Sequence changes in an antibody Fv modelled against a streptococcal DUF3850 protein

The target was a DUF3850 domain-containing protein from Streptococcus, possibly a single domain of it.

Target sequence: MKKHDLKCHPQYFEAIKNGLKTFECRYNDRGFQVGDQLILREYDSQLGYSGRVLTKTVTYILSDFIGLTDNFVILSLDENSRK

Starting Fv, numbered sequentially along the heavy (H:) and light (L:) chains: VH: EVQLQESGPSLVKPSQTLSLTCSVTGDSITRATWSWIRKFPGNKLEYMGYINDRGSTNYHPSLKSRISITRDTSKNQYYLQLNSVTTEDTATYYCASLLKGVWGAGTTVTVSS VL: DIVLTQSPATLSVTPGDSVSLSCRASQSIGTYLHWYQQKSHESPRLLIKYVTYLDSGIPSRFSGSGSGTDFTLSINSVETEDFGMYFCQQSKELPVTFGGGTKLEIK

The predicted pose of the binder on its target:
């Protein structure tokens, strides 16, 4: 199990926090695997980090799909808010 | 909850250096980007600059020759220095995290003889 | 620097009225536009980020719209606590800039 530290734009961060967005689409330069943790850090390119963080577990990976650009994957995130 | 509080002198003489402190509680200053903003008489707001999570700075171009933003991570504080002040630097000074939307209460600094 | 022009400068209304405040950017800023409220002797309070996203704890009577160069803050059924100054702020480019403000006052 690996931990991946990822920047997350505020609008996507909010959607993930509220359970509306349950996935991430990422270039797979990290070798994402099911069971890995994503450390999503709220970040804006001009305003920097807010300090807010979400931790999510990858539950499924869609890769090598005809509609995806090469080396991009869709990562399903657990629905649970961790206590 | 994250809280910010400005401190420093309320009166500074022209040509001197204005020095302000922002004390941050409820989070480490190494986890976010922190800014200084001022409000002039007449309600004009001006971004002055920031210090980011790694200690790197960005300054408004009009202030770049006389501004310095620094931090002390052990005290969880960051600082503003503004050199060679004039009466046009009279303003209320705020520390803030712009992305989080959290601001200090502000401190009014008058530049006068 | 990106100039933000707010209009009107002052808006006089009765509690219960619905209002719209305008912010116009000197060049396209996409959706990198944020709204603040500031009451007398208080610090600015973030209302809306990225045009439409209400900050935590902000009443749903506040809403935002627009993109590019023209942006609107709407308040449905103004309450007495809503009177004060409203500023827009852009984060498309550094330096961050603010609009000149709109004063919302009781008629």
């Amino acid at each position: 199990m690996k931990k991946h530290d990822l920047k997350c734009h505020p609008q996507y961060f909010e959607a993930i926090k509220n359970g509306l967005k349950t996935f991430e689409c990422r270039y797979n330069d990290r070798g994402f695997q099911v069971g890995d943790q994503l450390i999503l850090r709220e970040y804006d390119s001009q305003l920097g980090y807010s300090g807010r963080v979400l931790t999510k577990t990858v539950t499924y990976i869609l890769s090598d799909f005809i509609g995806l650009t090469d080396n991009f994957v869709i990562l399903s995130l657990d629905e649970n808010s961790r206590k | 909850e994250v809280q910010l509080q400005e401190s420093g002198p309320s009166l500074v003489k022209p040509s001197q250096t204005l020095s302000l402190t922002c004390s941050v509680t409820g989070d480490s200053i190494t986890r976010a980007t922190w800014s200084w903003i001022r409000k002039f008489p007449g309600n004009k707001l001006e971004y002055m600059g920031y210090i980011n999570d790694r200690g790197s700075t960005n300054y408004h171009p009009s202030l770049k020759s006389r501004i310095s933003i620094t931090r002390d991570t052990s005290k969880n504080q960051y600082y503003l220095q503004l050199n060679s002040v004039t009466t046009e630097d009279t303003a209320t000074y705020y520390c803030a995290s712009l992305l989080k939307g959290v601001w200090g209460a502000g401190t009014t600094v008058t530049v006068s003889s | 620097d990106i100039v933000l022009t707010q209009s009107p400068a002052t808006l006089s209304v009765t509690p219960g009225d619905s209002v719209s405040l305008s912010c116009r950017a000197s060049q396209s800023i996409g959706t990198y536009l944020h709204w603040y409220q500031q009451k007398s002797h208080e610090s600015p309070r973030l209302l809306i980020k990225y045009v439409t996203y209400l900050d935590s704890g902000i009443p749903s009577r506040f809403s935002g719209s627009g993109s590019g160069t023209d942006f609107t803050l709407s308040i449905n059924s103004v309450e007495t606590e809503d009177f004060g100054m409203y500023f827009c702020q852009q984060s498309k480019e550094l330096p961050v800039t603010f609009g000149g403000g709109t004063k919302l006052e009781i008629k």

All structures and binding effects described here were computed, and none was measured.

Candidate 1. L:E93S changed a CDR-L3 glutamate that grazed target Gln46. The predicted verdict was essentially unchanged binding. Serine made no lasting contact, while L:Tyr50 gained one with target Gln11. The glutamate had probably contributed little.

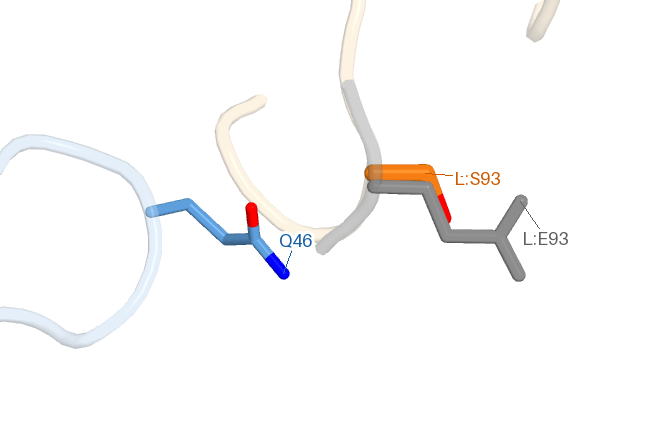
L:E93S near target Gln46, with the old side chain gray, the new one orange and target residues blue. Each close-up shows one of several predicted models, with close polar atoms joined by dashes; the description keeps to bonds found in a majority of the models.

Candidate 2. L:L94S replaced a CDR-L3 leucine that rested against target Gln46. The variant showed about the same predicted binding. Serine formed a backbone hydrogen bond to Gln46, and H:Thr33 added contacts with target Gly48 and Tyr49. These may have offset the lost packing.

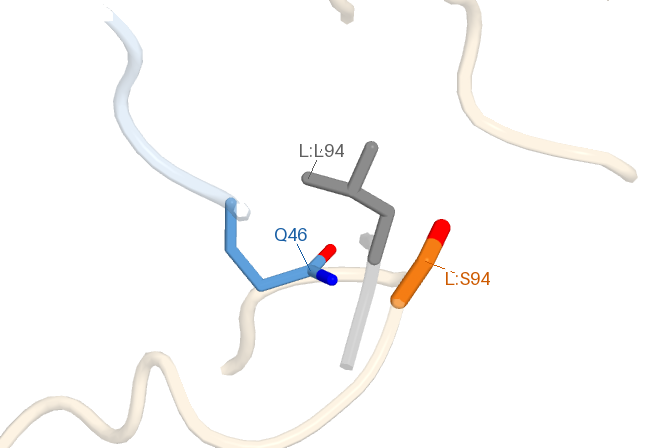
L:L94S beside target Gln46.

Candidate 3. H:T33V/H:L99Y/L:Y53H altered three loops. H:Thr33 (CDR-H1) had touched target Leu47 and shared a backbone hydrogen bond with Tyr49. H:Leu99 (CDR-H3) had nestled among target Pro10, Glu42, Tyr43, Asp44, Leu47 and Ser50, and L:Tyr53 (CDR-L2) had met Gln11. With these changes, predicted binding appeared greatly diminished, and no reliable pose emerged. Tyrosine may have overfilled the leucine's site, but no change was isolated.

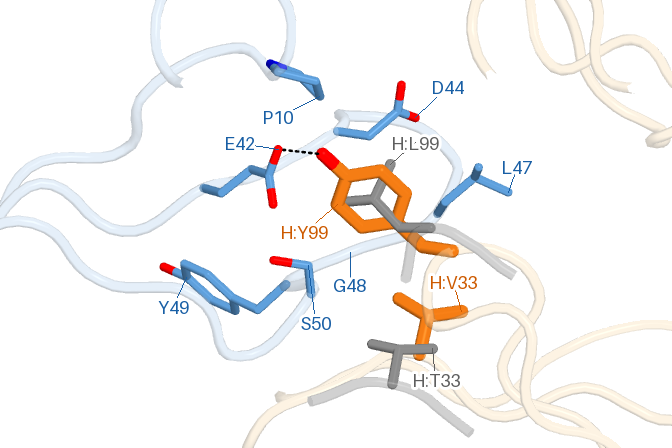
H:L99Y and H:T33V with target Pro10, Glu42, Asp44 and Leu47 through Ser50.

Candidate 4. H:D53Y replaced a CDR-H2 aspartate lying against target Tyr49. The computed verdict was reduced binding. Tyrosine kept that contact, and H:Arg31 gained a backbone hydrogen bond with target Gly51, so the contacts did not explain the loss.

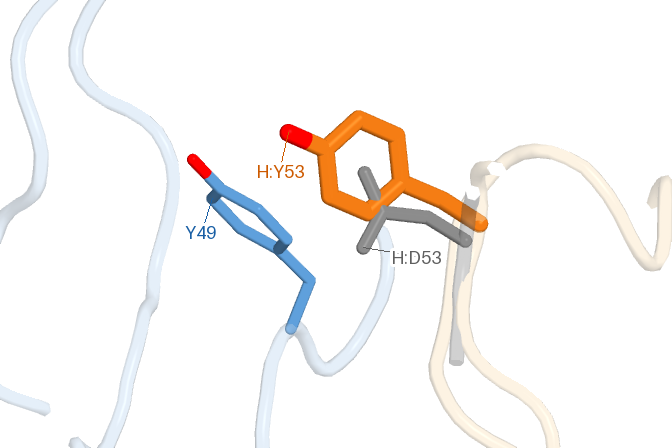
H:D53Y beside target Tyr49.

Candidate 5. L:Y53M changed the CDR-L2 tyrosine that contacted Gln11 on the target helix. The variant showed better predicted binding and became the parent sequence. Methionine reached both Gln11 and Glu14. Its flexible, unbranched side chain probably followed the helix surface more closely than the rigid ring had.

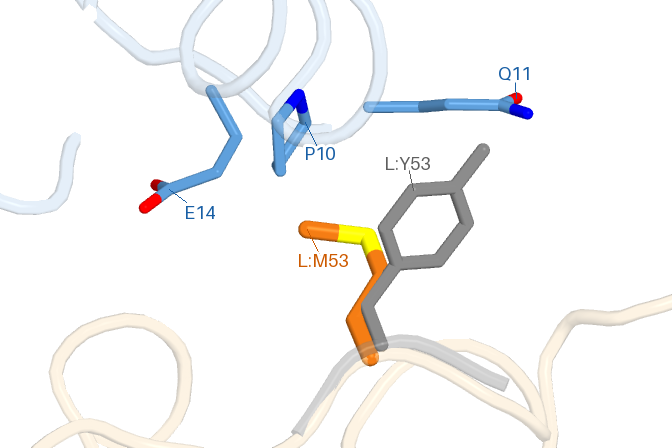
L:Y53M with target Pro10, Gln11 and Glu14.

Candidate 6. L:E93P returned to the glutamate at the fringe of target Gln46. In the presence of proline, modelled binding appeared largely unaffected, and the parent sequence was kept. Proline also only brushed Gln46. H:Thr33 and H:Tyr50 gained hydrogen bonds to the target backbone, while H:Leu98 lost its contact with Leu47 and H:Leu99 lost Pro10 and Glu42. The gains and losses may have cancelled.

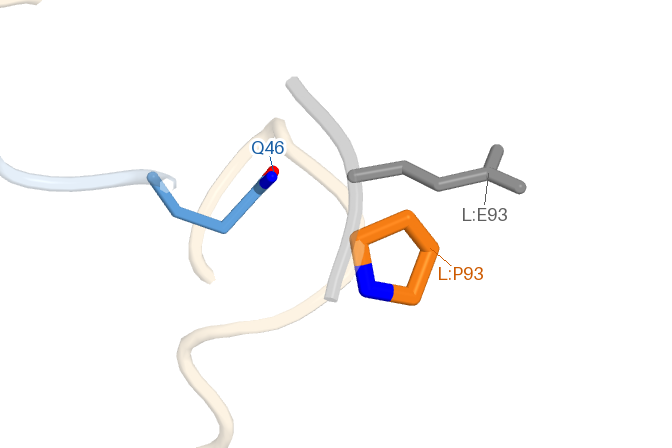
L:E93P near target Gln46.

Candidate 7. H:A32L enlarged a CDR-H1 alanine that sat against target Ser50. The predicted verdict was reduced binding. Leucine touched Gly51 as well as Ser50, but its bulk may have crowded this target loop.

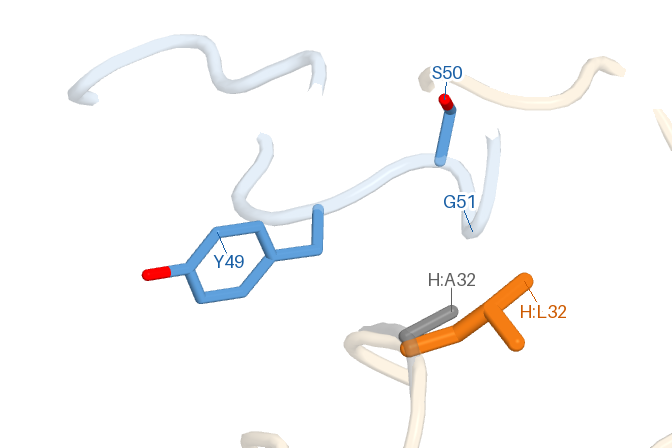
H:A32L with target Tyr49, Ser50 and Gly51.

Candidate 8. H:Y50N replaced a CDR-H2 tyrosine in marginal contact with target Gln46. The variant showed little difference in computed binding and was not retained. Asparagine stayed just as peripheral, which suggested that the ring was dispensable.

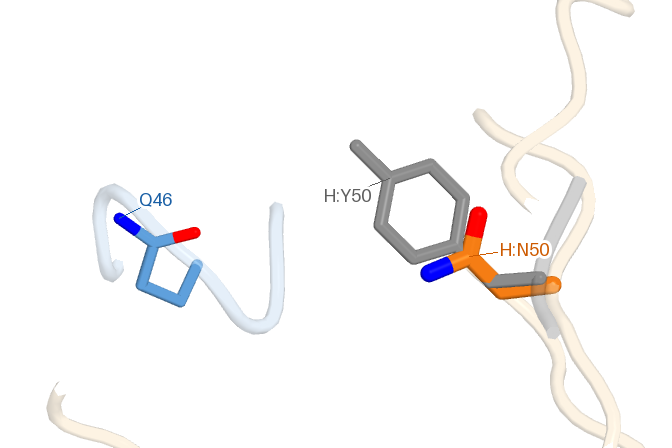
H:Y50N near target Gln46.

Candidate 9. H:L98Y changed a CDR-H3 leucine that leaned on target Leu47. In its presence, predicted binding appeared sharply diminished. Tyrosine touched Leu47 and Asp44, and H:Thr33 and H:Tyr50 gained hydrogen bonds to the target backbone. However, H:Leu99 lost contact with Tyr43 and Leu47, and L:Ser91 also lost Leu47. The larger ring probably disrupted the close fit around this hydrophobic target residue.

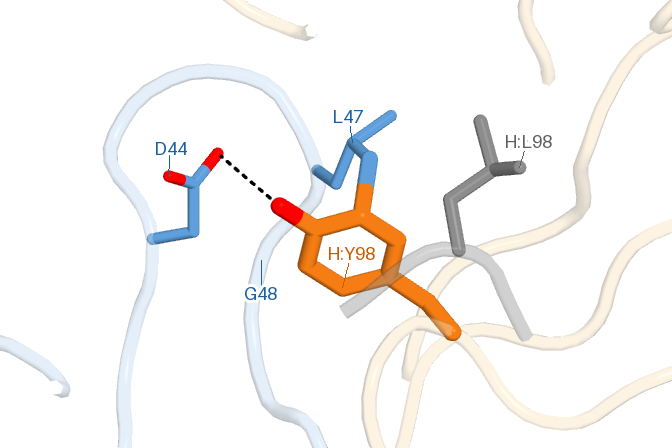
H:L98Y with target Asp44, Leu47 and Gly48.

Candidate 10. L:V96Y enlarged a CDR-L3 valine that only just reached target Leu47. The modelled verdict was reduced binding. Tyrosine lay against Gln46 and Leu47 and hydrogen-bonded to both the side chain and backbone of Gln46, but H:Thr33 lost its packing on Leu47. The new polar contacts apparently could not compensate for disturbing that site.

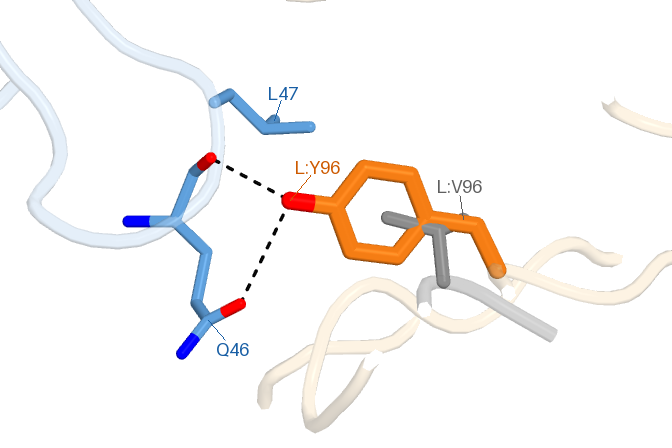
L:V96Y with target Gln46 and Leu47.

Candidate 11. H:A32V revisited the alanine against target Ser50. The variant showed roughly unchanged predicted binding and was set aside. Valine kept the Ser50 contact, while H:Thr33 and H:Lys100 gained hydrogen bonds to the backbone of target Tyr49 and Ser50, respectively. The position seemed to have room for valine but not for the longer leucine.

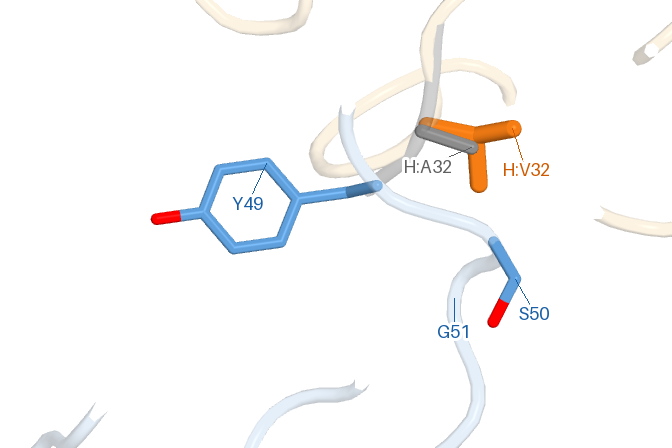
H:A32V with target Tyr49, Ser50 and Gly51.

Candidate 12. H:S97A removed the hydroxyl from a CDR-H3 serine that skimmed target Ser50. With this change, computed binding appeared unaffected, and the parent sequence stood. Alanine had no persistent target contact, and H:Lys100 gained a hydrogen bond to the Ser50 backbone. The hydroxyl was probably unimportant.

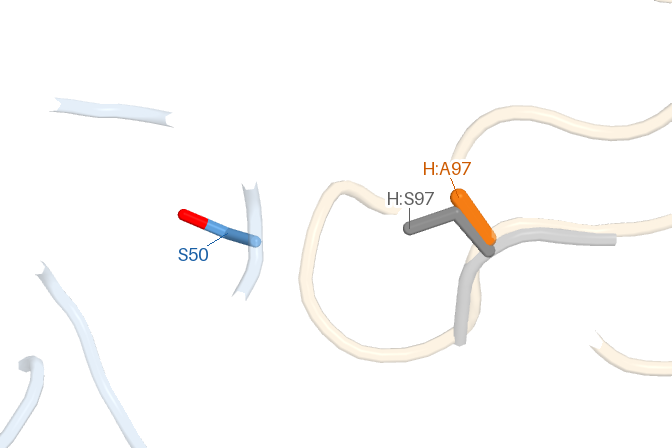
H:S97A near target Ser50.

Candidate 13. H:S97F/H:L99V/L:Y50N changed that same serine, the leucine lodged between target Pro10 and the Glu42–Ser50 stretch, and a CDR-L2 tyrosine. L:Tyr50 had rested on target His9 and Pro10 and hydrogen-bonded to Asp44. The predicted verdict was greatly reduced binding, with no dependable pose. Shrinking two well-connected residues could have left gaps, and phenylalanine could have clashed, but these effects were not separable.

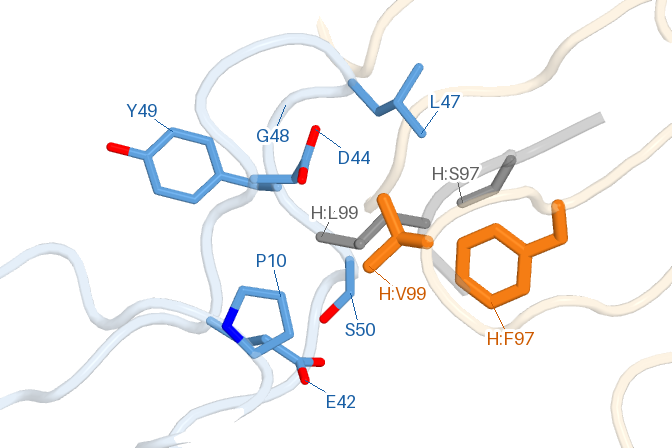
H:L99V and H:S97F with target Pro10, Glu42, Asp44 and Leu47 through Ser50.

Candidate 14. H:D53H/H:S56N/L:Y32S combined two CDR-H2 changes with one in CDR-L1. H:Asp53 had lain against target Tyr49, H:Ser56 had made no stable contact, and L:Tyr32 had lightly touched target His9 and Asp44. The variant showed better predicted binding, and all three changes entered the parent sequence. Histidine kept the Tyr49 contact, while neither H:Asn56 nor L:Ser32 steadily engaged the target. The contacts offered no clear explanation, and no single change could be credited.

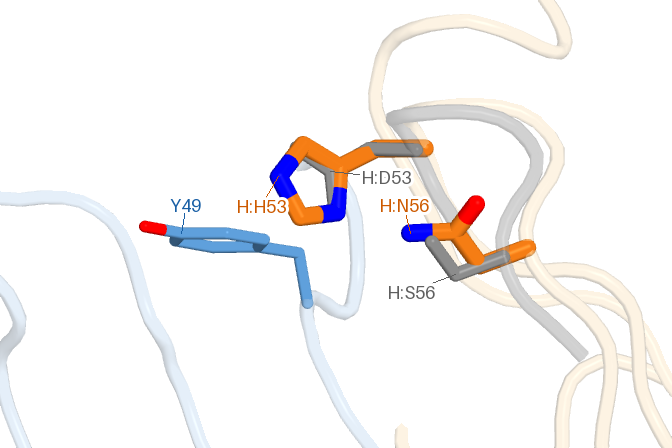
H:D53H and H:S56N with target Tyr49.

Candidate 15. H:K100R exchanged a CDR-H3 lysine that contacted target Ser50. In the presence of arginine, predicted binding appeared enhanced, and the change was carried forward. Arginine kept both the positive charge and the Ser50 contact, with no new partner. Its broad, flat guanidinium group may have fitted the loop better, although the contacts did not establish this.

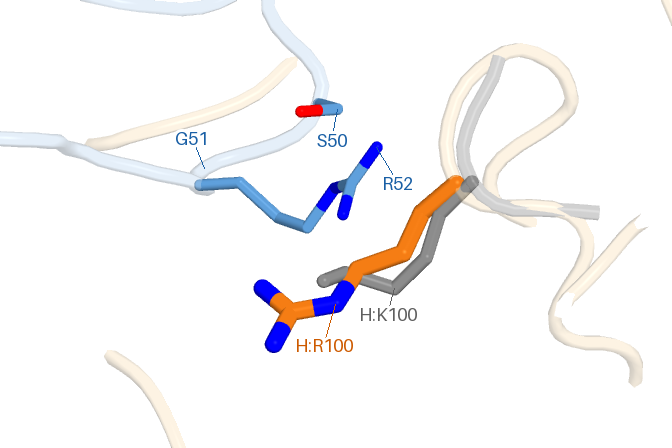
H:K100R with target Ser50, Gly51 and Arg52.

Candidate 16. H:A32L/H:R100K/L:M53F changed two residues that touched target Ser50, along with the methionine, which by then spanned target Pro10, Gln11 and Glu14. The computed verdict was much reduced binding. Leucine again reached Ser50 and Gly51, and lysine kept Ser50. Phenylalanine held Gln11 and Glu14 but lost Pro10, while L:Tyr50 picked up Gln11. Both heavy-chain substitutions had been the less favorable option in earlier single comparisons, so the share due to phenylalanine remained unknown.

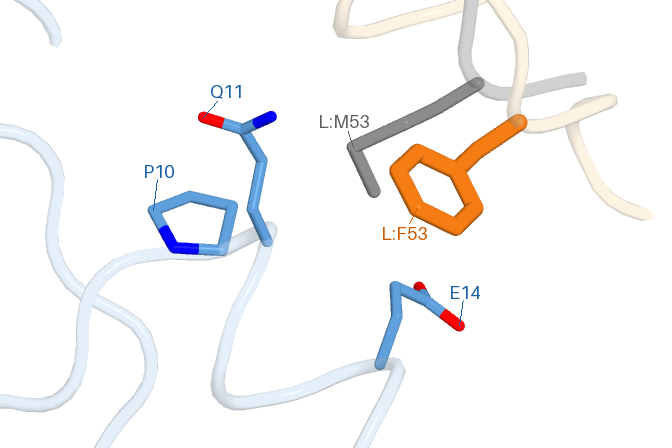
L:M53F with target Pro10, Gln11 and Glu14.

Candidate 15 was the best design overall. It carried H:D53H/H:S56N/H:K100R/L:Y32S/L:Y53M, had a confidently modelled interface and was predicted to bind far better than the starting Fv.

Final sequence: VH: EVQLQESGPSLVKPSQTLSLTCSVTGDSITRATWSWIRKFPGNKLEYMGYINHRGNTNYHPSLKSRISITRDTSKNQYYLQLNSVTTEDTATYYCASLLRGVWGAGTTVTVSS VL: DIVLTQSPATLSVTPGDSVSLSCRASQSIGTSLHWYQQKSHESPRLLIKYVTMLDSGIPSRFSGSGSGTDFTLSINSVETEDFGMYFCQQSKELPVTFGGGTKLEIK

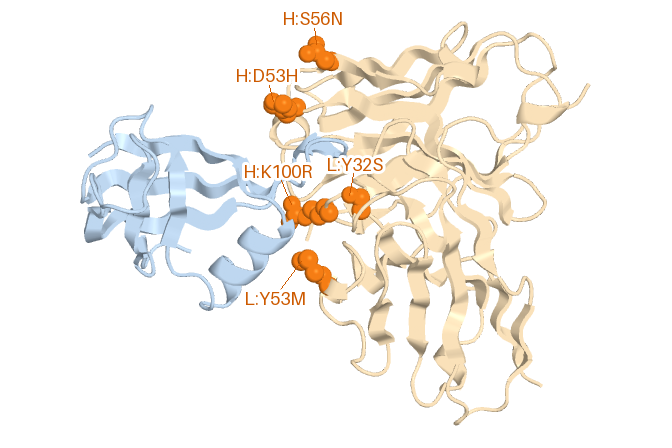
The final complex, with the target pale blue, the binder pale orange and side chains that differ from the start as orange spheres.

The predictions favored a close fit around target Leu47 and its neighbors. H:Leu98 and H:Leu99 supplied aliphatic packing, supported by L:Ser91 and by H:Thr33, whose backbone also bonded to target Tyr49. On the target helix, the preferred arrangement had flexible methionine at L:53 across Pro10, Gln11 and Glu14. Beside it, L:Tyr50 packed against His9 and Pro10 and hydrogen-bonded to Asp44, and framework L:Lys49 formed a salt bridge with Glu14.

At target Ser50, the models favored a small residue at H:32, either alanine or valine, and arginine over lysine at H:100. Histidine at H:53 faced target Tyr49, though its benefit was never isolated. The changes at L:93, L:94 and H:50, near target Gln46, made little predicted difference. Like charges remained close between H:Arg31 and target Arg41 and between L:Lys49 and target Arg52, and neither pair was tested.

The predictions disfavored tyrosine at H:98, L:96 and H:53 and leucine at H:32, even though each added contacts. Both combinations that replaced H:Leu99 lost a reliable pose, which argued for keeping it. Around Leu47 and Ser50, preserving the existing fit generally fared better in the models than adding bulk to reach more of the target.